The site on this germin-like protein poses a mixed chemical problem. Its strands present methionine, valine, isoleucine and tyrosine side chains for a binder to cover, while exposed backbone groups, a lysine and a serine-rich loop call for polar partners. The starting design, a 63-residue minibinder, meets this surface with an N-terminal strand and a group of helices. Every structure and binding outcome described here is a computational prediction, not a measurement.

Target sequence: MAMIQLGPCAMLPPHYHPRGSNYVVAIKGNTTTYMIQENGAPLVTELLTPGKMTIFPRASLHAMQNTGCGESQLVSALSSTDTGTHNFLNGLFQMPEVVVNAAFGSPEGGAMQWAGVVPAVGYGAMKGDAQCLARCESMNRDGKQ

Starting binder sequence: QKRVFEFKNKDELVEKFESALSGSSEEAYEALSELLDLDGDEDEEDILYAFSSMIEAVKEYWN

Structure prediction before any mutation:
């Protein structure tokens, strides 16, 4: 079991669990989830309101975001005590530079410049949705709180 | 495989999971598998403990 708590607009970046599935129920606020089971599978988007549960199958690429301006909370049941976690970008940028450059279709280089801006493993929730952040800031300044 | 499960409120969620987890470990695993359409790769004791712990967290933190 794990508790997930997200501030306004905060998100967990794309990641997967090599050895277990993750069953997540929302208990506060609204959280949007994204899941891709494998290449060729469709993007699955779910809006989790309190009492809704979704599944992130083992090895699925998934992410979630608090799309609201309040706090969101979820509870996770993990199908194993040792599911593992692989944050997609942290794993990608551990590859040799020549491999990363080729994966971006850029044999002359440059792809590794993005490695330095990826938050370290364990950074926690991230805020990269400028539209969400601007919306929440506008509501605060308007004084209609 | 069903991927979204909706519970009307905290009391319904707690009641459904506590009912599924009652009885022997074998009975509880069967009931949980039917409720959630589990894929069968999980360690039975680990998954039962995980959902039991999840219910206690729901009781404590869902206001």
């Amino acid at each position: 079991m794990a508790m997930i708590q997200l501030g306004p607009c905060a998100m967990l970046p794309p990641h997967y669990h090599p050895r277990g599935s993750n069953y997540v129920v929302a208990i506060k606020g609204n959280t949007t989830t994204y899941m891709i089971q494998e290449n060729g599978a469709p993007l699955v988007t779910e809006l989790l309101t309190p009492g809704k549960m979704t599944i992130f199958p083992r090895a699925s690429l998934h992410a979630m975001q608090n799309t609201g301006c309040g706090e969101s909370q979820l509870v996770s049941a993990l199908s194993s005590t040792d599911t593992g976690t692989h944050n997609f970008l942290n794993g990608l940028f551990q590859m040799p530079e020549v491999v990363v450059n080729a994966a971006f279709g850029s044999p002359e280089g440059g792809a590794m410049q993005w490695a330095g801006v990826v938050p370290a493993v364990g950074y926690g929730a991230m805020k990269g949705d400028a539209q969400c952040l601007a919306r929440c800031e506008s509501m605060n300044r308007d004084g209609k709180q | 495989q069903k991927r979204v499960f909706e519970f009307k409120n905290k009391d319904e969620l707690v009641e459904k999971f506590e009912s599924a987890l009652s009885g022997s470990s074998e009975e509880a695993y069967e009931a949980l598998s039917e409720l959630l359409d589990l894929d069968g790769d999980e360690d039975e004791e680990d998954i039962l403990y995980a959902f039991s712990s999840m219910i206690e967290a729901v009781k404590e933190y869902w206001n």

In the starting model, binder Phe5 and Phe7 pair their backbones with target Met53 and Gly51, and the binder's third helix lies across target Tyr23, Val75 and Ala77. Substitutions always refer to the binder. Each variant is built on, and compared with, the template, meaning the best design up to that point.

As far as predicted binding goes, the combination of Glu6Gly, Leu13Arg, Leu36Ile and Met54Ser is strongly detrimental. No reliable bound arrangement emerges. In the template, binder Met54 rests on target Met53, Val75 and Ala77, a nonpolar patch that serine is probably too small and polar to cover. Glycine also removes the side chain lying against target Lys52, and arginine brings a charge near target Val25, so the cause cannot be narrowed to one position.

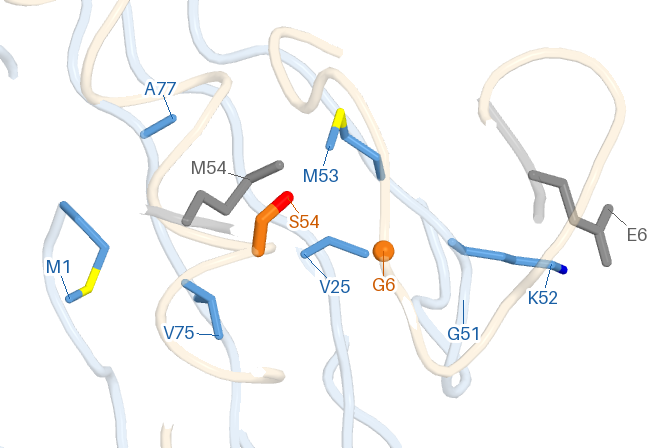
Met54Ser and Glu6Gly, overlaid on the template's pose near target Lys52, Met53, Val75 and Ala77, with old side chains in gray, new ones in orange and target residues in blue. Only one of the repeated predictions is pictured each time, with dashes for its possible hydrogen bonds; only those that persist from model to model count as bonds in the text.

Leu36Phe with Ile47Tyr leaves the design a weaker predicted binder. Phenylalanine settles against target Met53, which the leucine only grazed, but tyrosine keeps just the Tyr23 contact of an isoleucine that also reached target Ser79. Binder Leu38 and Glu42 lose packing nearby, suggesting that the added rings crowd this region.

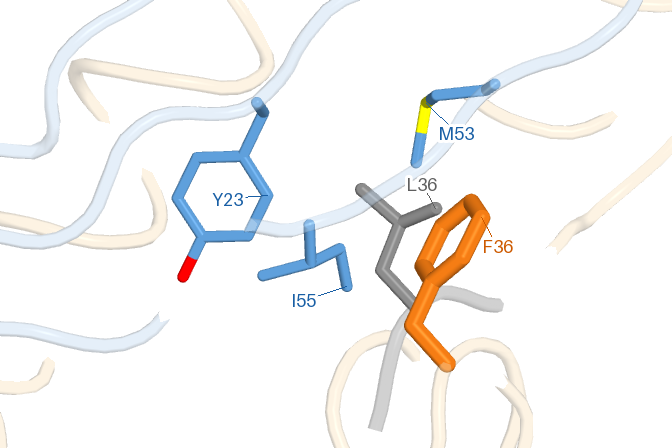
Leu36Phe beside target Tyr23, Met53 and Ile55.

The Phe51Ile variant outperforms the template in predicted binding. Isoleucine stays on target Tyr23 and gives up the ring's contact with Ala77. Elsewhere, binder Phe7 gains target Met53 and binder Leu13 closes on target Val25, although some other contacts lapse. A smaller nonpolar side chain may let the surrounding residues seat better. This variant becomes the template.

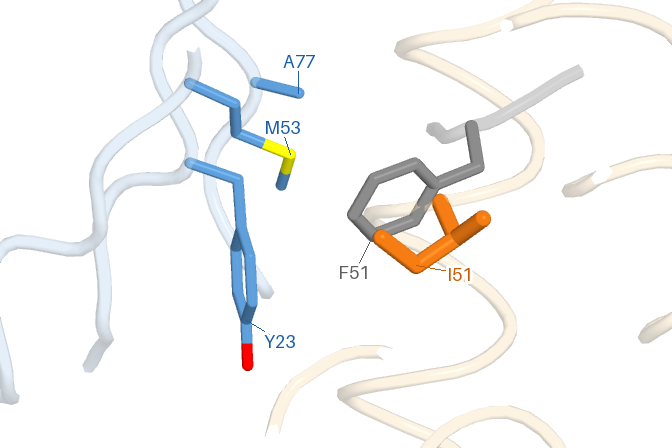
Phe51Ile near target Tyr23, Met53 and Ala77.

With that template as the baseline, Phe7Asn, Ala50Ser, Ile51Thr and Ala57Leu together sharply lower predicted affinity. The model offers no dependable placement of the binder. Asparagine and threonine put polar groups where Phe7 covered target Met53 and Ile51 covered target Tyr23. That is a plausible cost, though it cannot be separated from the other substitutions.

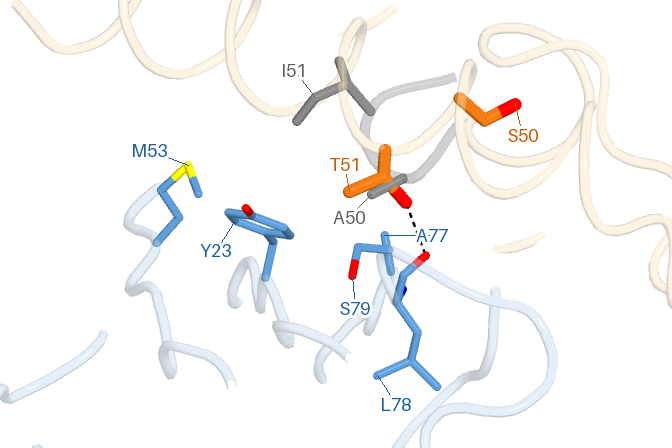
Ile51Thr and Ala50Ser near target Tyr23, Ala77, Leu78 and Ser79.

The variant carrying Asn9Ser, Tyr49Gln, Ser53Asn and Met54Leu is predicted to be a stronger binder than the template. Like the serine before it, binder Asn53 touches target Met1, but its longer amide side chain also hydrogen-bonds to the backbone of target Leu78 and Ser79. Leu54 preserves the methionine's packing on target Val25, Met53 and Ala77. Gln49 retains Ser79 while releasing Ser80 and Thr81 of the target, and position 9 makes no persistent contact in either form. The new hydrogen bonds are a likely, though unisolated, contributor. All four substitutions are carried forward.

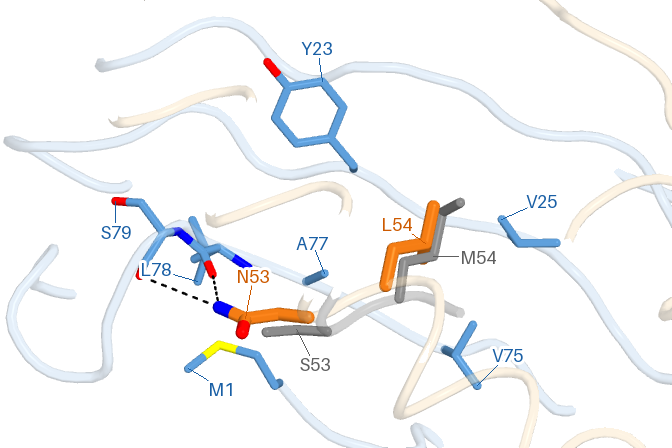
Met54Leu and Ser53Asn near target Met1, Val25, Ala77, Leu78 and Ser79.

Introducing Glu6Arg, Phe17Gln, Ile47Thr and Leu54Ala produces much looser predicted binding than the template shows. The complex is no longer modelled with confidence. The set strips nonpolar surface from the residues that covered target Tyr23, Val25, Met53 and Ala77, and it places a positive charge beside target Lys52. Either effect could contribute.

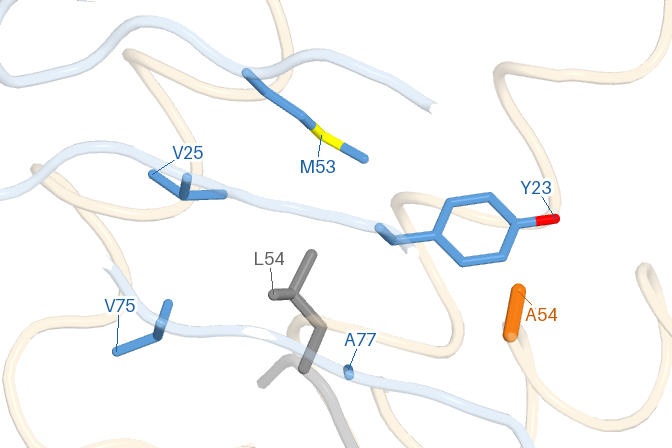
Leu54Ala, overlaid on the template's pose near target Val25, Met53 and Ala77.

For modelled binding, Phe5Arg, Glu42Lys, Gln49Glu and Trp62Lys are jointly very detrimental. The binder's position again becomes uncertain. Phe5 had covered target Met53 and Ile55, and Trp62 had rested on target Ile27 and Gly51. Flexible, charged side chains are probably poor replacements for these rings, and the altered charges near target Ser21 and Ser79 may add to the penalty.

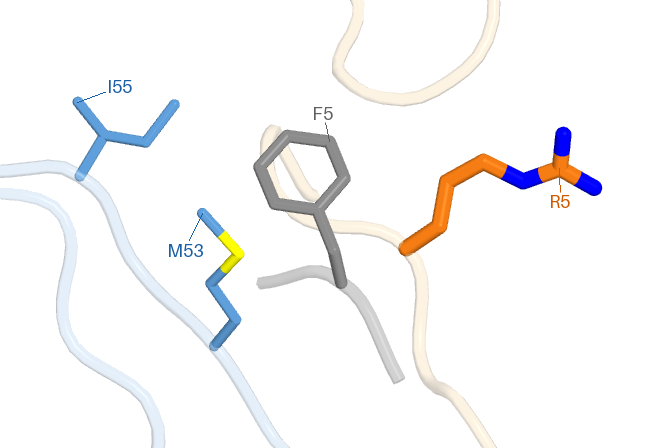
Phe5Arg, overlaid on the template's pose beside target Met53 and Ile55.

Ala50Met alone leaves the design a weaker binder in the prediction. Methionine keeps the alanine's contacts with target Tyr23, Leu78 and Ser79 and extends to Ser21 and Ala77. However, binder Leu36 comes away from target Met53 and Ile55. The long side chain may act as a wedge, gaining local contact at the expense of the wider fit.

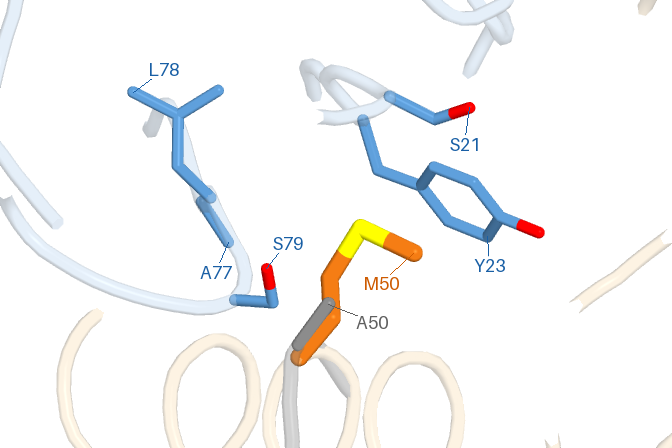
Ala50Met among target Ser21, Tyr23, Ala77, Leu78 and Ser79.

The variant with Glu6Arg, Asn53Gln, Leu54Gln and Val58Glu falls far below the template in computed binding. It yields no trustworthy bound structure. An amide replaces the leucine on target Val25, Met53 and Ala77, and a carboxylate replaces the valine on target Val75, so binding would presumably bury polar groups without partners. Lengthening Asn53 may also disturb its hydrogen bonds to the target backbone, and arginine again sits by target Lys52.

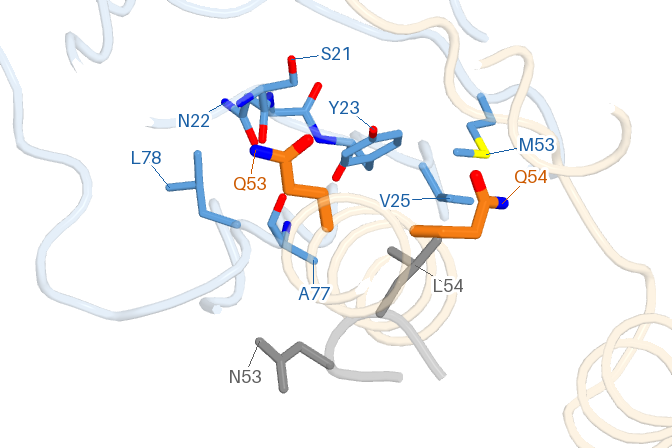
Leu54Gln and Asn53Gln, overlaid on the template's pose near target Val25, Met53, Ala77 and Leu78.

Relative to the template, Ile47Leu with Ala57Leu raises predicted affinity. Position 47 packs on target Tyr23 before and after. The visible change is at position 57, where alanine scarcely reached target Val75 and leucine now lies on Ala2, Val75 and Ala77. Filling this nonpolar space probably helps, although the pair is not separated, and it suggests that Ala57Leu was not the main liability in its earlier combination. Both leucines join the template.

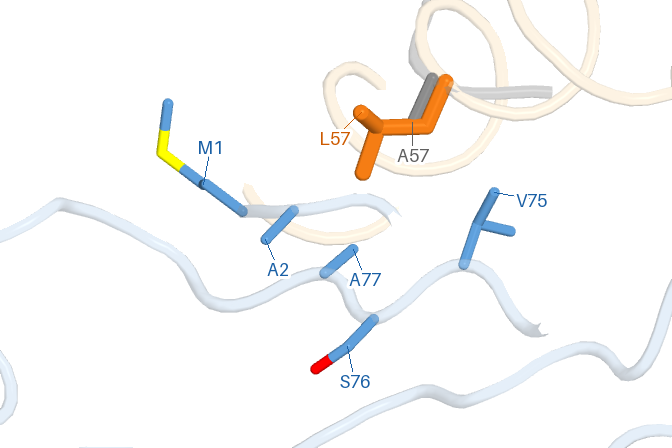
Ala57Leu near target Ala2, Val75 and Ala77.

As a variant of this template, the design with Glu6Gln, Leu13Ile, Ala50Ser and Trp62Phe is predicted to bind about equally well. Glutamine stays against target Lys52, and phenylalanine covers target Ile27 and Gly51 as tryptophan did. Ser50 adds a hydrogen bond to the backbone of target Ser79, whereas Ile13 almost loses target Val25. These effects may be small or may cancel. The template is retained.

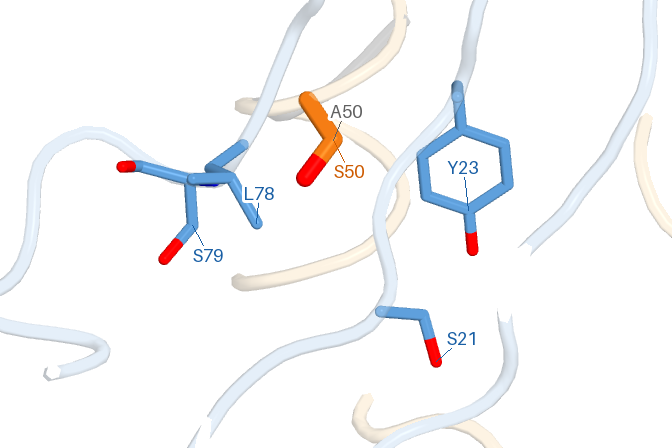
Ala50Ser near target Tyr23, Leu78 and Ser79.

Phe5Tyr, Leu47Val, Ala50Leu and Leu54Ala together produce far looser modelled binding than the template gives. The contacts indicate a displaced third helix. Val47 leaves target Tyr23 for Ser79, Leu50 moves out to target Ser80 and Thr81, and Ala54 abandons target Val25 and Met53 while only brushing Ala77 and its neighbors. Tyr5 keeps the strand pairing but loses target Ile55. Added bulk at position 50 and lost bulk at position 54 could both unseat the helix.

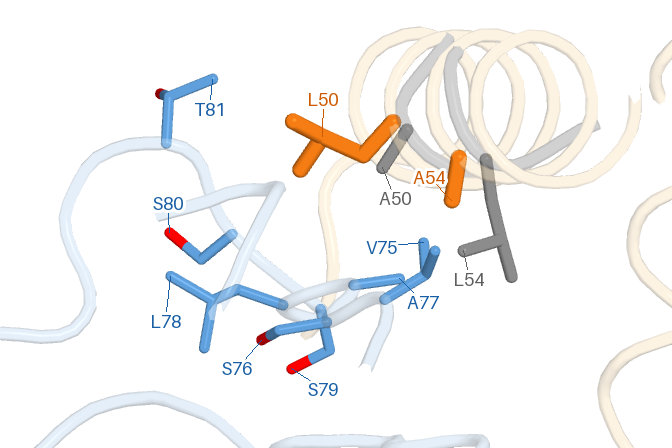
Ala50Leu and Leu54Ala near target Ala77, Ser79, Ser80 and Thr81, with the template binder overlaid on the variant's pose.

As far as computed binding is concerned, Leu57Tyr with Tyr61Phe is neutral. Tyr57 keeps the leucine's contacts with target Ala2, Val75 and Ala77 and adds Ser76. Phe61 lies on target Met3 and Val75 just as tyrosine did. Position 57 therefore seems to have room for a ring, and the hydroxyl at position 61 appears dispensable. Neither substitution is kept.

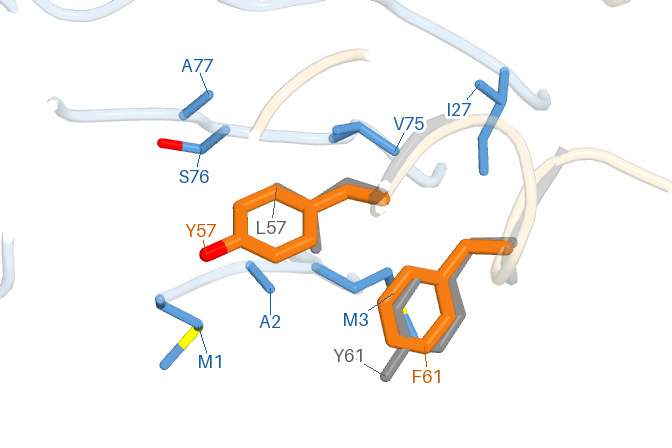
Leu57Tyr and Tyr61Phe near target Ala2, Met3, Val75, Ser76 and Ala77.

Phe5Arg with Gln49Val leaves the design a weaker predicted binder. Arg5 preserves the backbone hydrogen bond to target Met53 and still touches Ile55, but it no longer packs on Met53. Binder Arg3 also loses its hydrogen bond to target Thr54. Valine contacts target Ser79 as glutamine did, so the missing ring is the likelier cause. The milder loss here implies that Phe5Arg does not fully explain the collapse of its earlier combination.

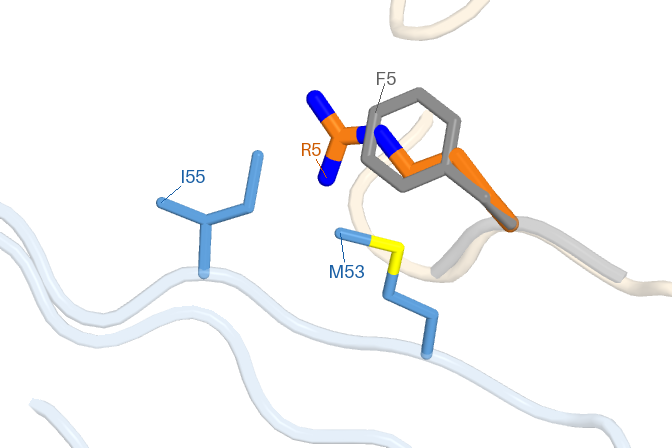
Phe5Arg beside target Met53 and Ile55.

The Phe7Val and Ala50Pro variant underperforms the template in predicted binding. Val7 keeps the backbone bond to target Gly51 but falls short of Met53, and binder Phe5 loses target Ile55. Proline retains the alanine's contacts with target Tyr23, Leu78 and Ser79, though it lacks a backbone NH and may strain the helix. New hydrogen bonds from binder Asp46 to target Ser21 evidently do not compensate.

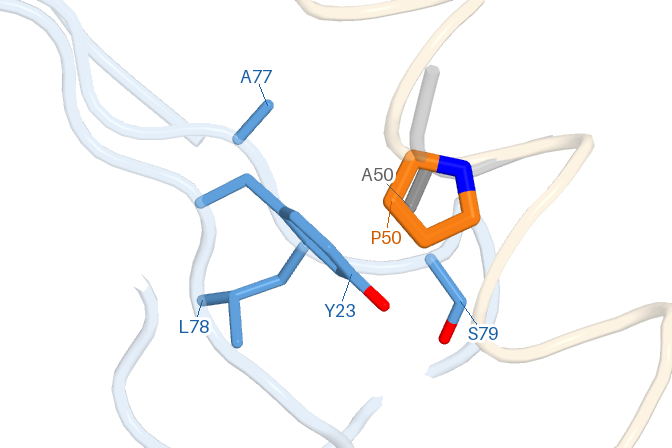
Ala50Pro near target Tyr23, Leu78 and Ser79.

Against the template, Ile51Met keeps predicted affinity at about baseline. Methionine packs on target Tyr23 as isoleucine does, while binder Gln49 and Ala50 lose contact with target Ser79 and Leu78, respectively, at no clear cost. Position 51 appears to accept either nonaromatic, nonpolar side chain. Isoleucine is retained.

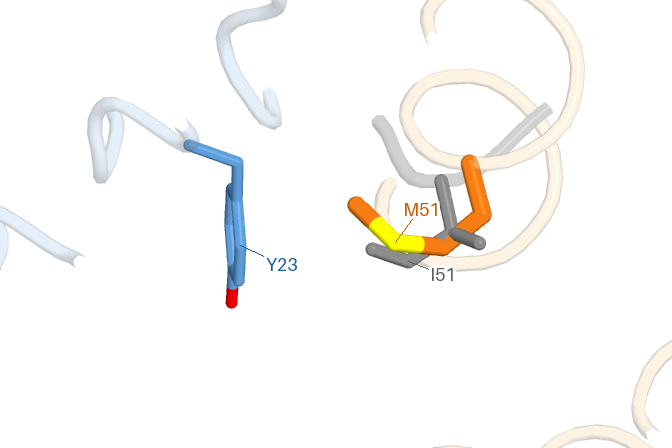
Ile51Met beside target Tyr23.

The variant bearing Phe5Leu and Asn53Ser is expected to be a weaker binder than the template. Leu5 maintains the backbone pairing but loses the ring's packing on target Met53 and Ile55. Ser53 gives up target Met1 and the hydrogen bond to the backbone of target Leu78, and it only skims Ala77. Both side chains seem too short for their roles, although their shares of the loss are unknown.

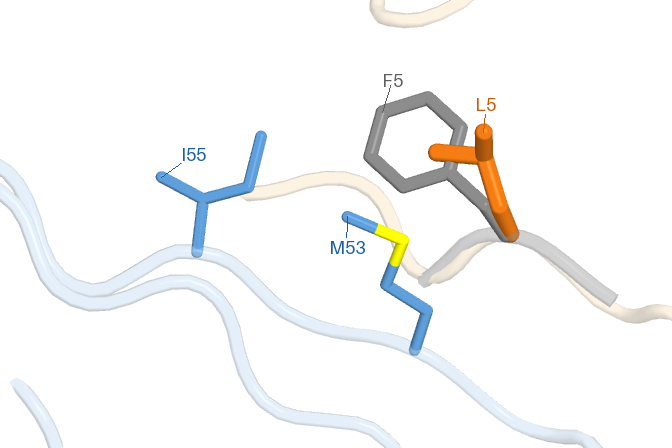
Phe5Leu beside target Met53 and Ile55.

Glu6Lys with Leu36Val produces looser predicted binding than the template shows. Lys6 still lies against target Lys52, but it now presents a like charge where glutamate offered an opposite one. Val36 holds target Met53 and Ile55 and no longer reaches Tyr23. Repulsion, lost packing or both may be responsible.

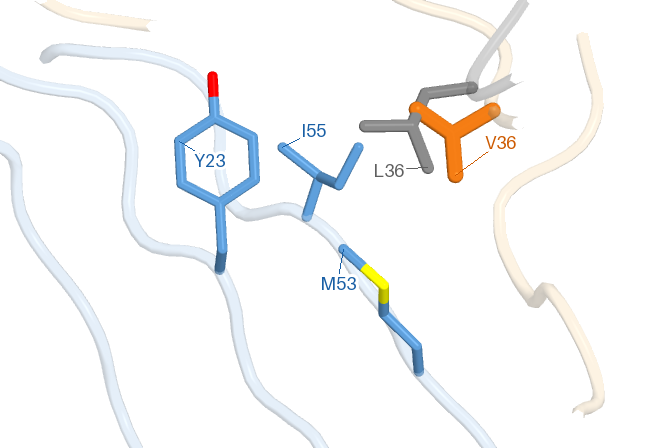
Leu36Val near target Tyr23, Met53 and Ile55.

The best design overall carries Asn9Ser, Ile47Leu, Tyr49Gln, Phe51Ile, Ser53Asn, Met54Leu and Ala57Leu. It is predicted to bind far better than the starting design, and its interface is modelled with confidence.

Best binder sequence: QKRVFEFKSKDELVEKFESALSGSSEEAYEALSELLDLDGDEDEEDLLQAISNLIELVKEYWN

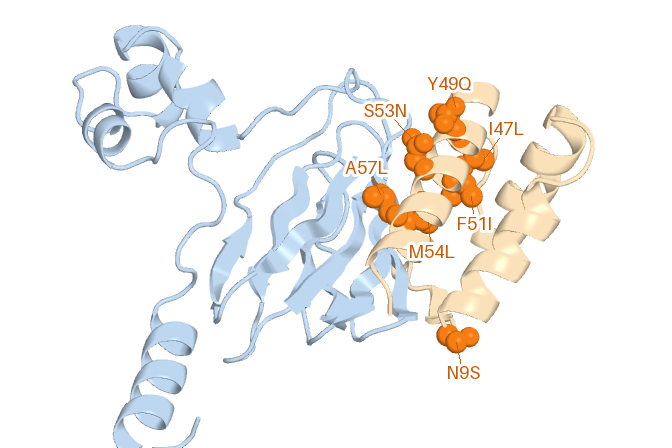
The whole complex, with the target in pale blue, the binder in pale orange and the side chains that differ from the start as orange spheres.

The predictions favor a binder that pairs a strand with target Gly51 and Met53 and covers the adjoining nonpolar surface. On that strand they favor phenylalanine at binder positions 5 and 7, over target Met53 and Ile55, and glutamate or glutamine at position 6, beside target Lys52. Around target Tyr23, the preferred side chains are nonpolar and of moderate size: leucine at positions 36 and 47, and isoleucine or methionine at 51. Position 50 is best kept small, as alanine or serine.

Further along the helix, the predictions favor asparagine at position 53 to reach the backbone of target Leu78, and leucine at 54 to cover target Val25, Met53 and Ala77. Leucine or tyrosine suits position 57, over target Ala2 and Val75, and aromatic rings at 61 and 62 cover target Met3 and Ile27. The features to avoid are bulk at position 50, phenylalanine at 51, positive charge at 6, loss of the rings at 5 and 7, and small or polar side chains at 54. Apart from those at positions 50 and 51, these preferences are inferred from substitutions made in combination and are correspondingly less certain.